Engineer: The target is an isomerase from the Patescibacteria group, possibly a single domain of it. The site mixes aromatic rings with charged side chains, so how does a nanobody cover the rings while satisfying their polar neighbours?

Target sequence: MNKEKIFKNHRAEPYFTFVKKGIKTVEGRLNKGKYKEIQPKDHIVVFNNEETESFEVVVVGVRNYFSFKELLEKEGLKKVLPNAETLEEGSNIYREFYSEEDEKNFGVVAIEVEVVK

Starting nanobody: QVQLVESGGGSVQAGGSLRLSCAASGSTFRIKLGGWFRQAPGKEREGVAALNSARGTTYYADSVKGRFTVSLDNAKNTVYLQMNSLKPEDTALYYCAADVDGMGGGRYEDEYDYWGQGTQVTVSA

Folding the sequences together gives this model.
């Protein structure tokens, strides 16, 4: 018997809309907290920051990497950061939110999702 | 293992001030997101104030804007909540929360992996 969990996340624009429209299909995070627990077939309720709108996604893949740069390379830049033009730009975006030290300490995880209709 | 320890709670008359502190322990834990939540009797826990040092942004609930200030002391790895012009409605159990994830705004509980046990603030009329 599969135990499917339901998680809750918030997303700022433009990433909320990118995920809602299926343009962004992969989320990159530090491999800690709830992100260590998320498995395929789990669901995530995605809210905008104002909590005026939400939608549901199902996790279809979970993959670990040593760095966000590796994650971007392996998953595909546009699937992770549709508004980034180069891998270097994408890596710099992640560096604004995550330190290199934390990246090394926790590792990173790619969470692939699909919008539930 | 990371632990958050709140201090500075207590009783004060309306119009008074209190300063809450939340010290994070752990040799490699550096706060990027620090926040304060409160729960009054019979109410749901609500976000009060948050600071994201990676983005340089703050959040304040409307009920506390202009009266409360959140800050972070990087050297002490400690989040503060300065509470001025306190009202009886501010009476609650106050919790600190923290994370190393710099992506969140800090308003919501699901943005934090680490929580303190809470410190009581009581404001008498």
């Amino acid at each position: 018997m599969n135990k499917e969990k339901i998680f809750k996340n918030h997303r700022a624009e433009p990433y909320f809309t990118f995920v809602k429209k299926g343009i962004k299909t992969v989320e990159g995070r530090l491999n800690k907290g709830k992100y260590k627990e998320i498995q395929p077939k789990d669901h995530i309720v995605v809210f905008n920051n104002e909590e005026t709108e939400s939608f549901e996604v199902v996790v279809v893949g979970v993959r670990n990497y040593f760095s966000f740069k590796e994650l971007l390379e392996k998953e595909g830049l546009k699937k992770v950061l549709p508004n980034a033009e180069t891998l270097e730009e994408g890596s710099n975006i992640y560096r604004e939110f995550y330190s290199e030290e934390d990246e090394k300490n926790f590792g990173v995880v790619a969470i692939e999702v699909e919008v539930v209709k | 293992q990371v632990q958050l320890v709140e201090s500075g709670g207590g009783s004060v008359q309306a119009g008074g001030s209190l300063r809450l502190s939340c010290a994070a322990s752990g040799s490699t834990f550096r706060i990027k997101l620090g926040g304060w939540f409160r729960q009054a009797p019979g109410k749901e826990r609500e976000g009060v104030a948050a600071l994201n040092s990676a983005r340089g942004t703050t959040y304040y609930a409307d009920s506390v804007k202009g009266r409360f200030t959140v800050s972070l002391d990087n050297a002490k790895n400690t989040v503060y909540l300065q509470m001025n012009s306190l009202k009886p409605e501010d009476t609650a159990l106050y919790y600190c929360a923290a994370d190393v994830d710099g992506m969140g705004g800090g308003r919501y509980e699901d943005e934090y992996d680490y929580w303190g046990q809470g410190t009581q603030v009581t404001v008498s009329a």

Analyst: Each edit tests that balance against the baseline, the best design so far. All structures and outcomes here are computed, with nothing measured in a lab. Numbering is sequential along each chain, without an antibody scheme.

Engineer: Binder V100, in CDR3, rests against target K32 and D102. Does V100->S compromise recognition?

Analyst: Yes, predicted recognition suffers. Serine only grazes that patch, so the valine's lost packing probably goes uncompensated.

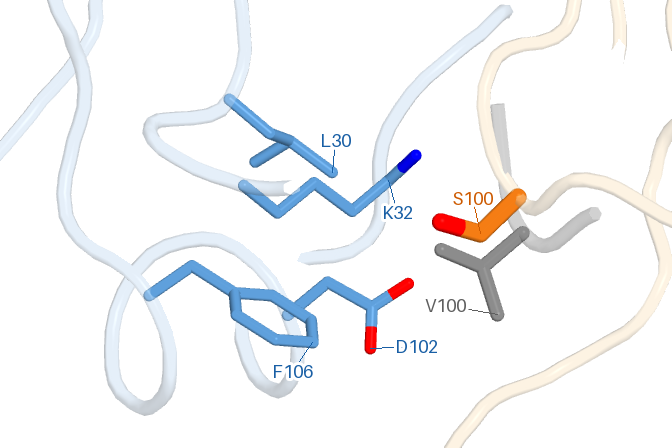
V100->S beside target L30, K32, D102 and F106, with the old side chain gray, the new one orange and the target's residues blue. Only one of the repeated predictions is pictured each time, with dashes for its possible hydrogen bonds; the description keeps to bonds found in a majority of the models.

Engineer: Binder A54, in CDR2, just brushes target E96. Does A54->I together with V100->S outperform the baseline?

Analyst: No, it is predicted to underperform. Isoleucine only skims target E96 and F97, and serine again makes little contact.

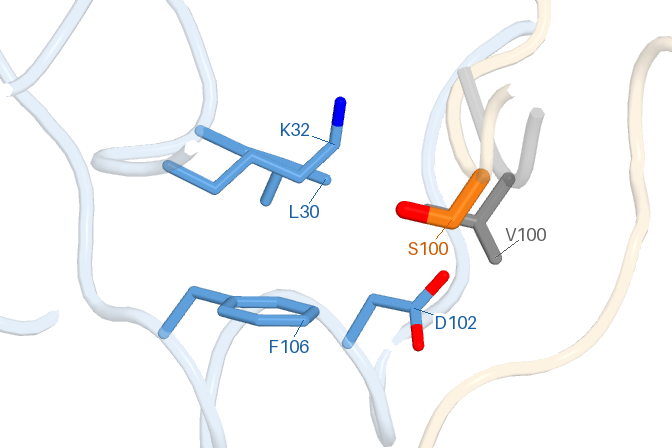
V100->S near target L30, K32, D102 and F106.

Engineer: Binder Y108, in CDR3, lies against target H10 and E51 and hydrogen-bonds to the N49 backbone. How would Y108->I change the interaction?

Analyst: It would weaken it greatly in the prediction, leaving no reliable pose. Isoleucine has neither a ring nor a hydrogen-bonding group, and this polar patch may need both.

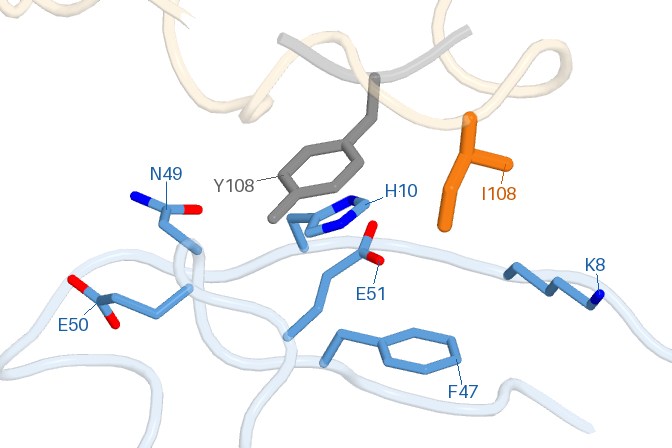
Y108->I with target H10, N49, E50 and E51.

Engineer: Binder M103, in CDR3, sits on target F97 and Y98. Consider M103->W with A54->I and V100->S. Does that raise, lower or preserve binding?

Analyst: It lowers predicted binding. Tryptophan reaches target Y15, R29, Y94 and F97 and hydrogen-bonds to Y98, while isoleucine meets F97. However, binder G102 loses its backbone bond to target F97, and binder D110 its bond to target H10.

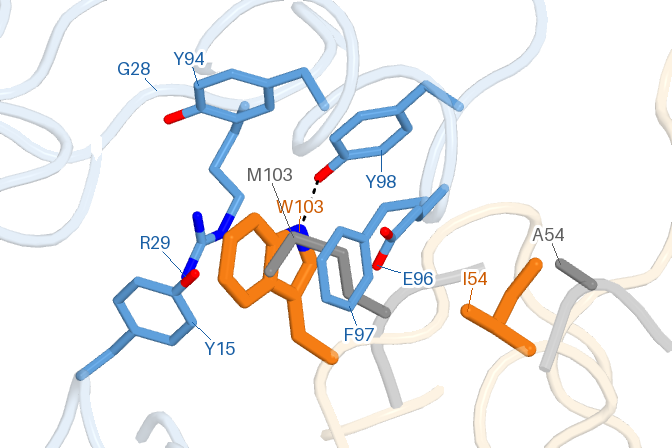
M103->W and A54->I among target Y15, R29, Y94, E96, F97 and Y98.

Engineer: Would you expect V100->S and M103->W, leaving A54 alone, to help engagement?

Analyst: Yes, they should help, and this variant becomes the baseline. Tryptophan nestles among the same target residues, and the binder's G102 backbone bond survives. Since serine alone hurts, the broad indole ring probably supplies the gain. Isoleucine at 54 evidently spoils this combination, perhaps by crowding target F97.

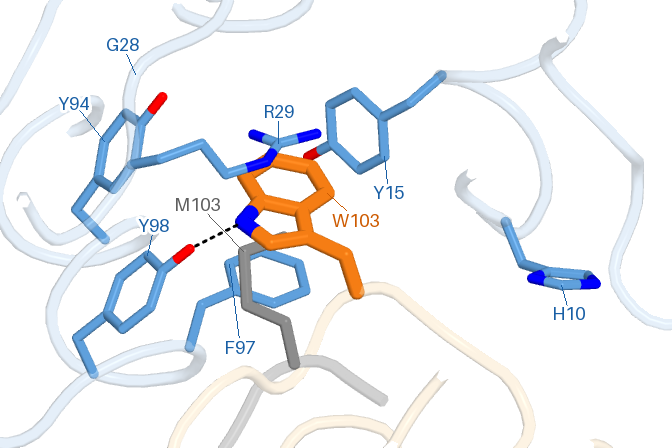
M103->W with target Y15, R29, Y94, F97 and Y98.

Engineer: Binder A54 now touches target F97, W103 occupies the aromatic pocket, and Y108 covers target H10 and E51. Do A54->G, W103->S and Y108->S compromise recognition?

Analyst: Yes, severely, and no dependable pose is predicted. Removing two large rings is a plausible cause, though the three edits cannot be separated.

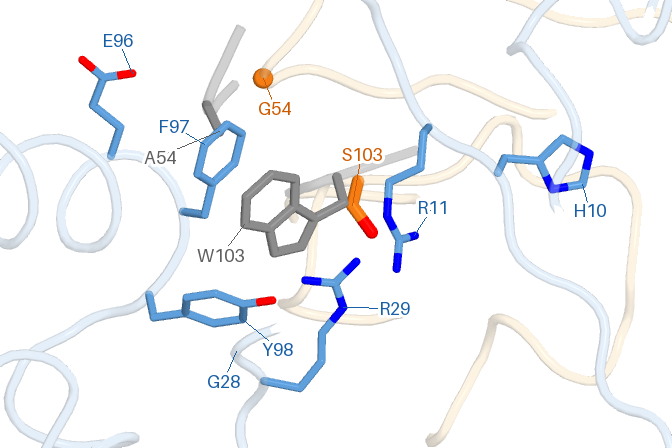
W103->S and A54->G near target R29, E96, F97 and Y98.

Engineer: Binder R55, in CDR2, bonds to the target's E13 backbone and leans on F97. Does R55->L with W103->M outperform the baseline?

Analyst: No, it falls far behind in the prediction. Leucine touches target A12 and F97 but cannot make arginine's hydrogen bond. Methionine keeps only target R29 and F97, so both losses may matter.

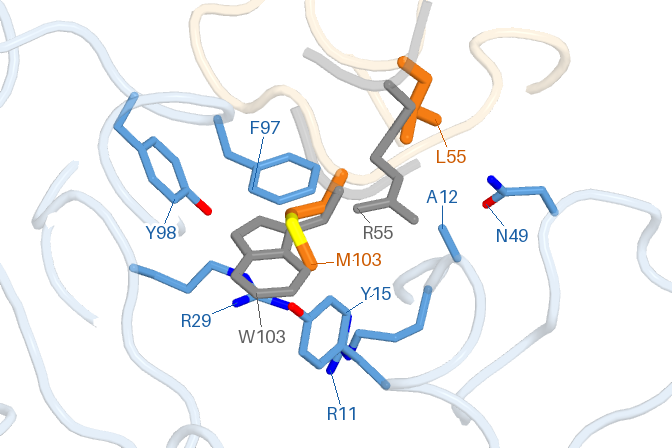
W103->M and R55->L with target A12, Y15, R29, F97 and Y98.

Engineer: The binder's own K32, in CDR1, bonds to the target's E96 backbone and contacts F97 and Y98. In CDR3, G104 grazes target H10 and N49, while D110 pairs with target K8 but sits near the like-charged E51. How would K32->V, G104->Y and D110->N change the interaction?

Analyst: They would weaken it, as modelled. Valine hardly reaches the target, tyrosine bonds to target Y35, and asparagine bonds to target K8 and K34 without a salt bridge. The new bonds apparently fail to repay the losses.

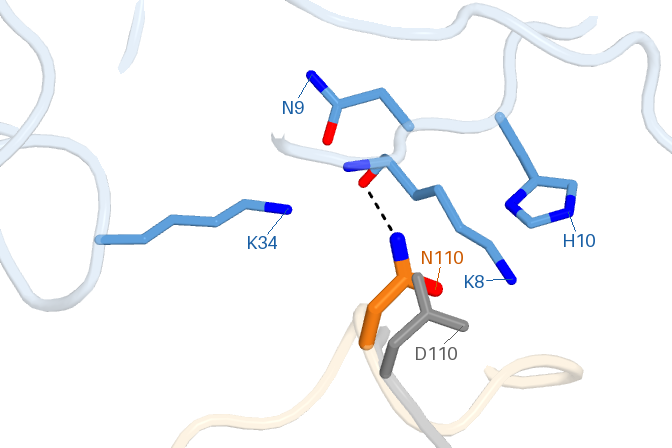
D110->N beside target K8, N9, H10 and K34.

Engineer: Binder G102 bonds backbone to backbone with target F97, and Y114 skims target K32 and F106. Consider G102->D with Y114->W. Does predicted binding rise, fall or hold?

Analyst: It falls. Tryptophan settles against target K32, but aspartate finds no lasting partner. Glycine may permit a backbone shape that aspartate disfavors, though neither edit is isolated.

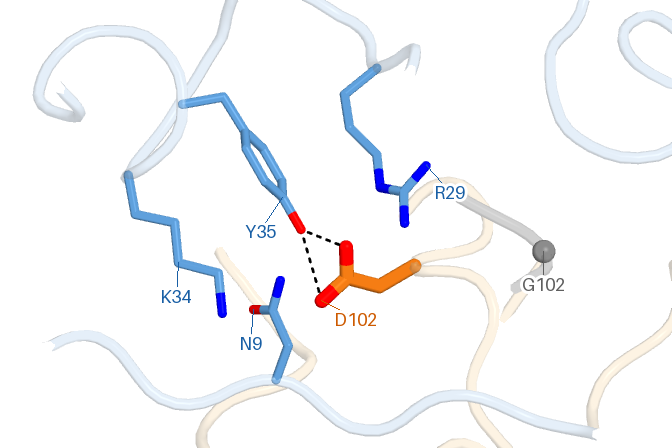
G102->D near target N9, R29, K34 and Y35, with the old binder laid onto the new pose.

Engineer: Would you expect G104->L, at that glycine near target H10 and N49, to help engagement?

Analyst: No, it should hinder it. Leucine merely brushes target H10 and R11, and binder G105 loses its backbone bond to target N49. Both variants with a bulky residue here lose that bond, suggesting the loop needs glycine's small size or flexibility.

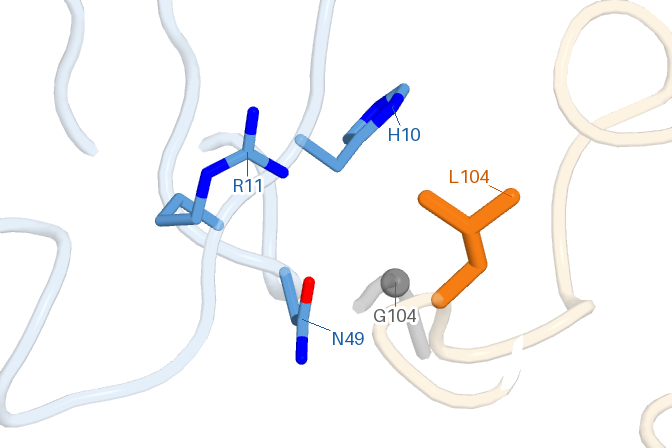
G104->L beside target H10, R11 and N49.

Engineer: Binder K32 still contacts target E96, F97 and Y98. Does K32->T compromise recognition?

Analyst: No, predicted recognition improves, giving a new baseline. Threonine keeps only the F97 contact, but binder R30 gains bonds to the target's R95 and E96 backbone, and binder F29 meets target F106. A shorter side chain may let CDR1 settle, outweighing the loss of the binder's G102 backbone bond and D113 salt bridge.

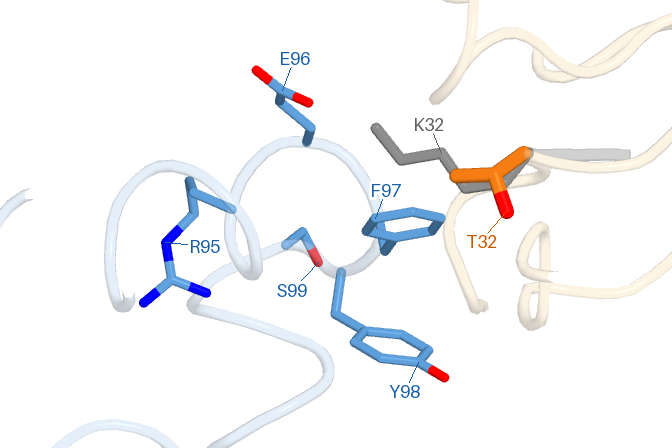
K32->T with target R95, E96, F97 and Y98.

Engineer: Binder S100 now hydrogen-bonds to target K32 and rests on Y98. Does S100->I outperform the baseline?

Analyst: No, it is predicted to underperform badly. Isoleucine packs against target L30, K32, D102 and F106, but the binder's new F29 and R30 contacts vanish. Valine beats serine in the starting design, so the preference here seems to depend on the surrounding residues.

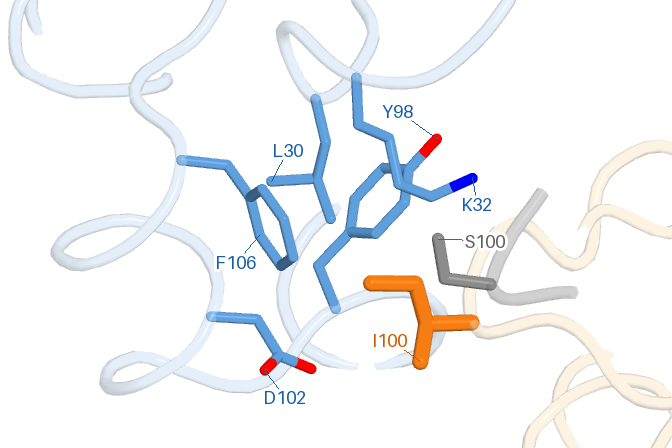
S100->I among target L30, K32, Y98, D102 and F106.

Engineer: Binder W103 now also makes a backbone bond with target A12. How would restoring the original pair, S100->V and W103->M, change the interaction?

Analyst: It would weaken it sharply, by prediction. Both resume their original packing, leaving target Y15, R29 and Y94 without the indole. The same CDR1 contacts disappear, suggesting threonine's benefit depends on the CDR3 residues.

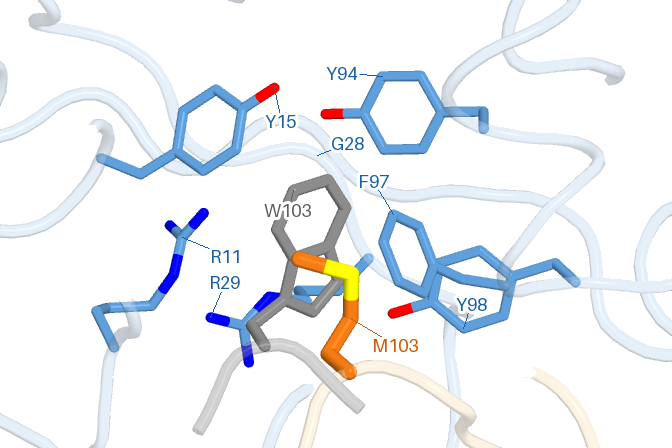
W103->M with target Y15, R29, Y94, F97 and Y98.

Engineer: Binder T57, in CDR2, has no stable target contact. Consider T57->S with S100->V and W103->P. Does that raise, lower or preserve binding?

Analyst: It lowers predicted binding greatly, and the pose moves. Position 57 stays unengaged, valine returns to target K32 and D102, and proline touches only F97. Proline can neither span the pocket nor donate a hydrogen bond, which probably contributes.

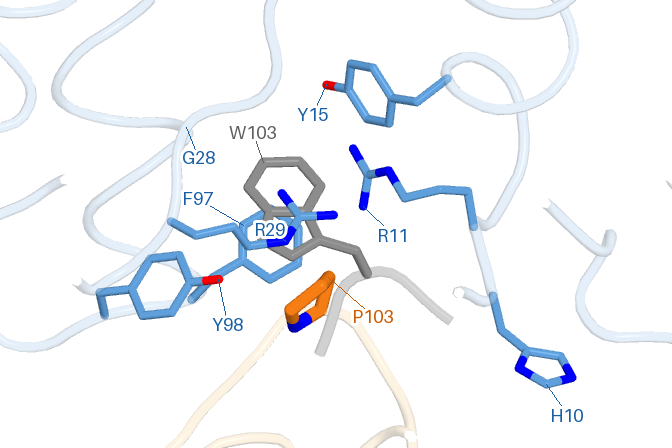
W103->P near target Y15, R29, F97 and Y98.

Engineer: Binder A54 touches target F97, Y108 lies on H10 and E51, and E111, in CDR3, also touches H10. Would you expect A54->V, Y108->H and E111->N to help?

Analyst: Yes, they should, and all three enter the baseline. Valine contacts target E96 and F97. Histidine keeps the ring packing and bonds to target E51 and the N49 backbone, while asparagine bonds to the side chain and backbone of target H10. Binder D113 also gains a salt bridge with target K34. Better polar pairing is a likely reason, but no single edit can take the credit.

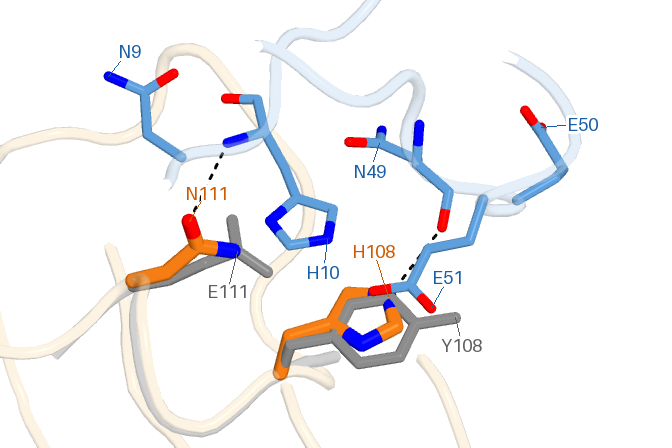
Y108->H and E111->N with target H10, N49, E50 and E51.

Engineer: Binder W103 retains its pocket contacts and its bonds to target A12 and Y98. Does W103->Y compromise recognition?

Analyst: Yes, predicted recognition drops steeply. Tyrosine touches the same pocket plus target R11, but makes neither hydrogen bond, and binder F29 loses its packing. Aromatic character alone seems insufficient, so the indole's shape and NH probably matter.

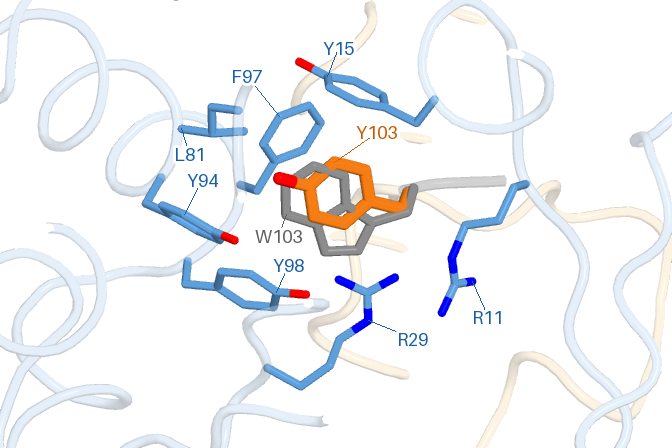
W103->Y among target R11, Y15, R29, Y94, F97 and Y98.

Engineer: Which design is best overall?

Analyst: The one carrying K32->T, A54->V, V100->S, M103->W, Y108->H and E111->N. Its modelled interface is confident, and it is predicted to bind far better than the start.

Final nanobody: QVQLVESGGGSVQAGGSLRLSCAASGSTFRITLGGWFRQAPGKEREGVAALNSVRGTTYYADSVKGRFTVSLDNAKNTVYLQMNSLKPEDTALYYCAADSDGWGGGRHEDNYDYWGQGTQVTVSA

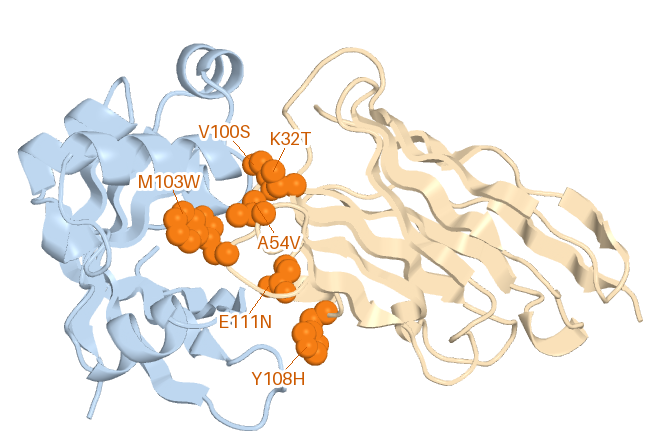
The whole final complex, with the target pale blue, the binder pale orange and the side chains that differ from the start as orange spheres.

Engineer: So what does this target want from a binder?

Analyst: The predictions favor tryptophan at binder 103, packed among target Y15, R29, Y94 and F97 and bonded to Y98. Alongside it, they favor serine at 100 and threonine at 32, with binder F29 and R30 reaching the target. Near target H10 and E51, they favor a hydrogen-bonding ring at 108. Asparagine at 111 and valine at 54 have support only in combination with histidine there. The best design also keeps R55, and binder aspartates 99, 110 and 113 facing target lysines 32, 8 and 34.

The predictions disfavor replacing the tryptophan, isoleucine at 54 or 108, bulk at 104, and a branched hydrophobic residue at 100 once the tryptophan and threonine are in place. Glycine at 102 looks worth keeping, on weaker evidence.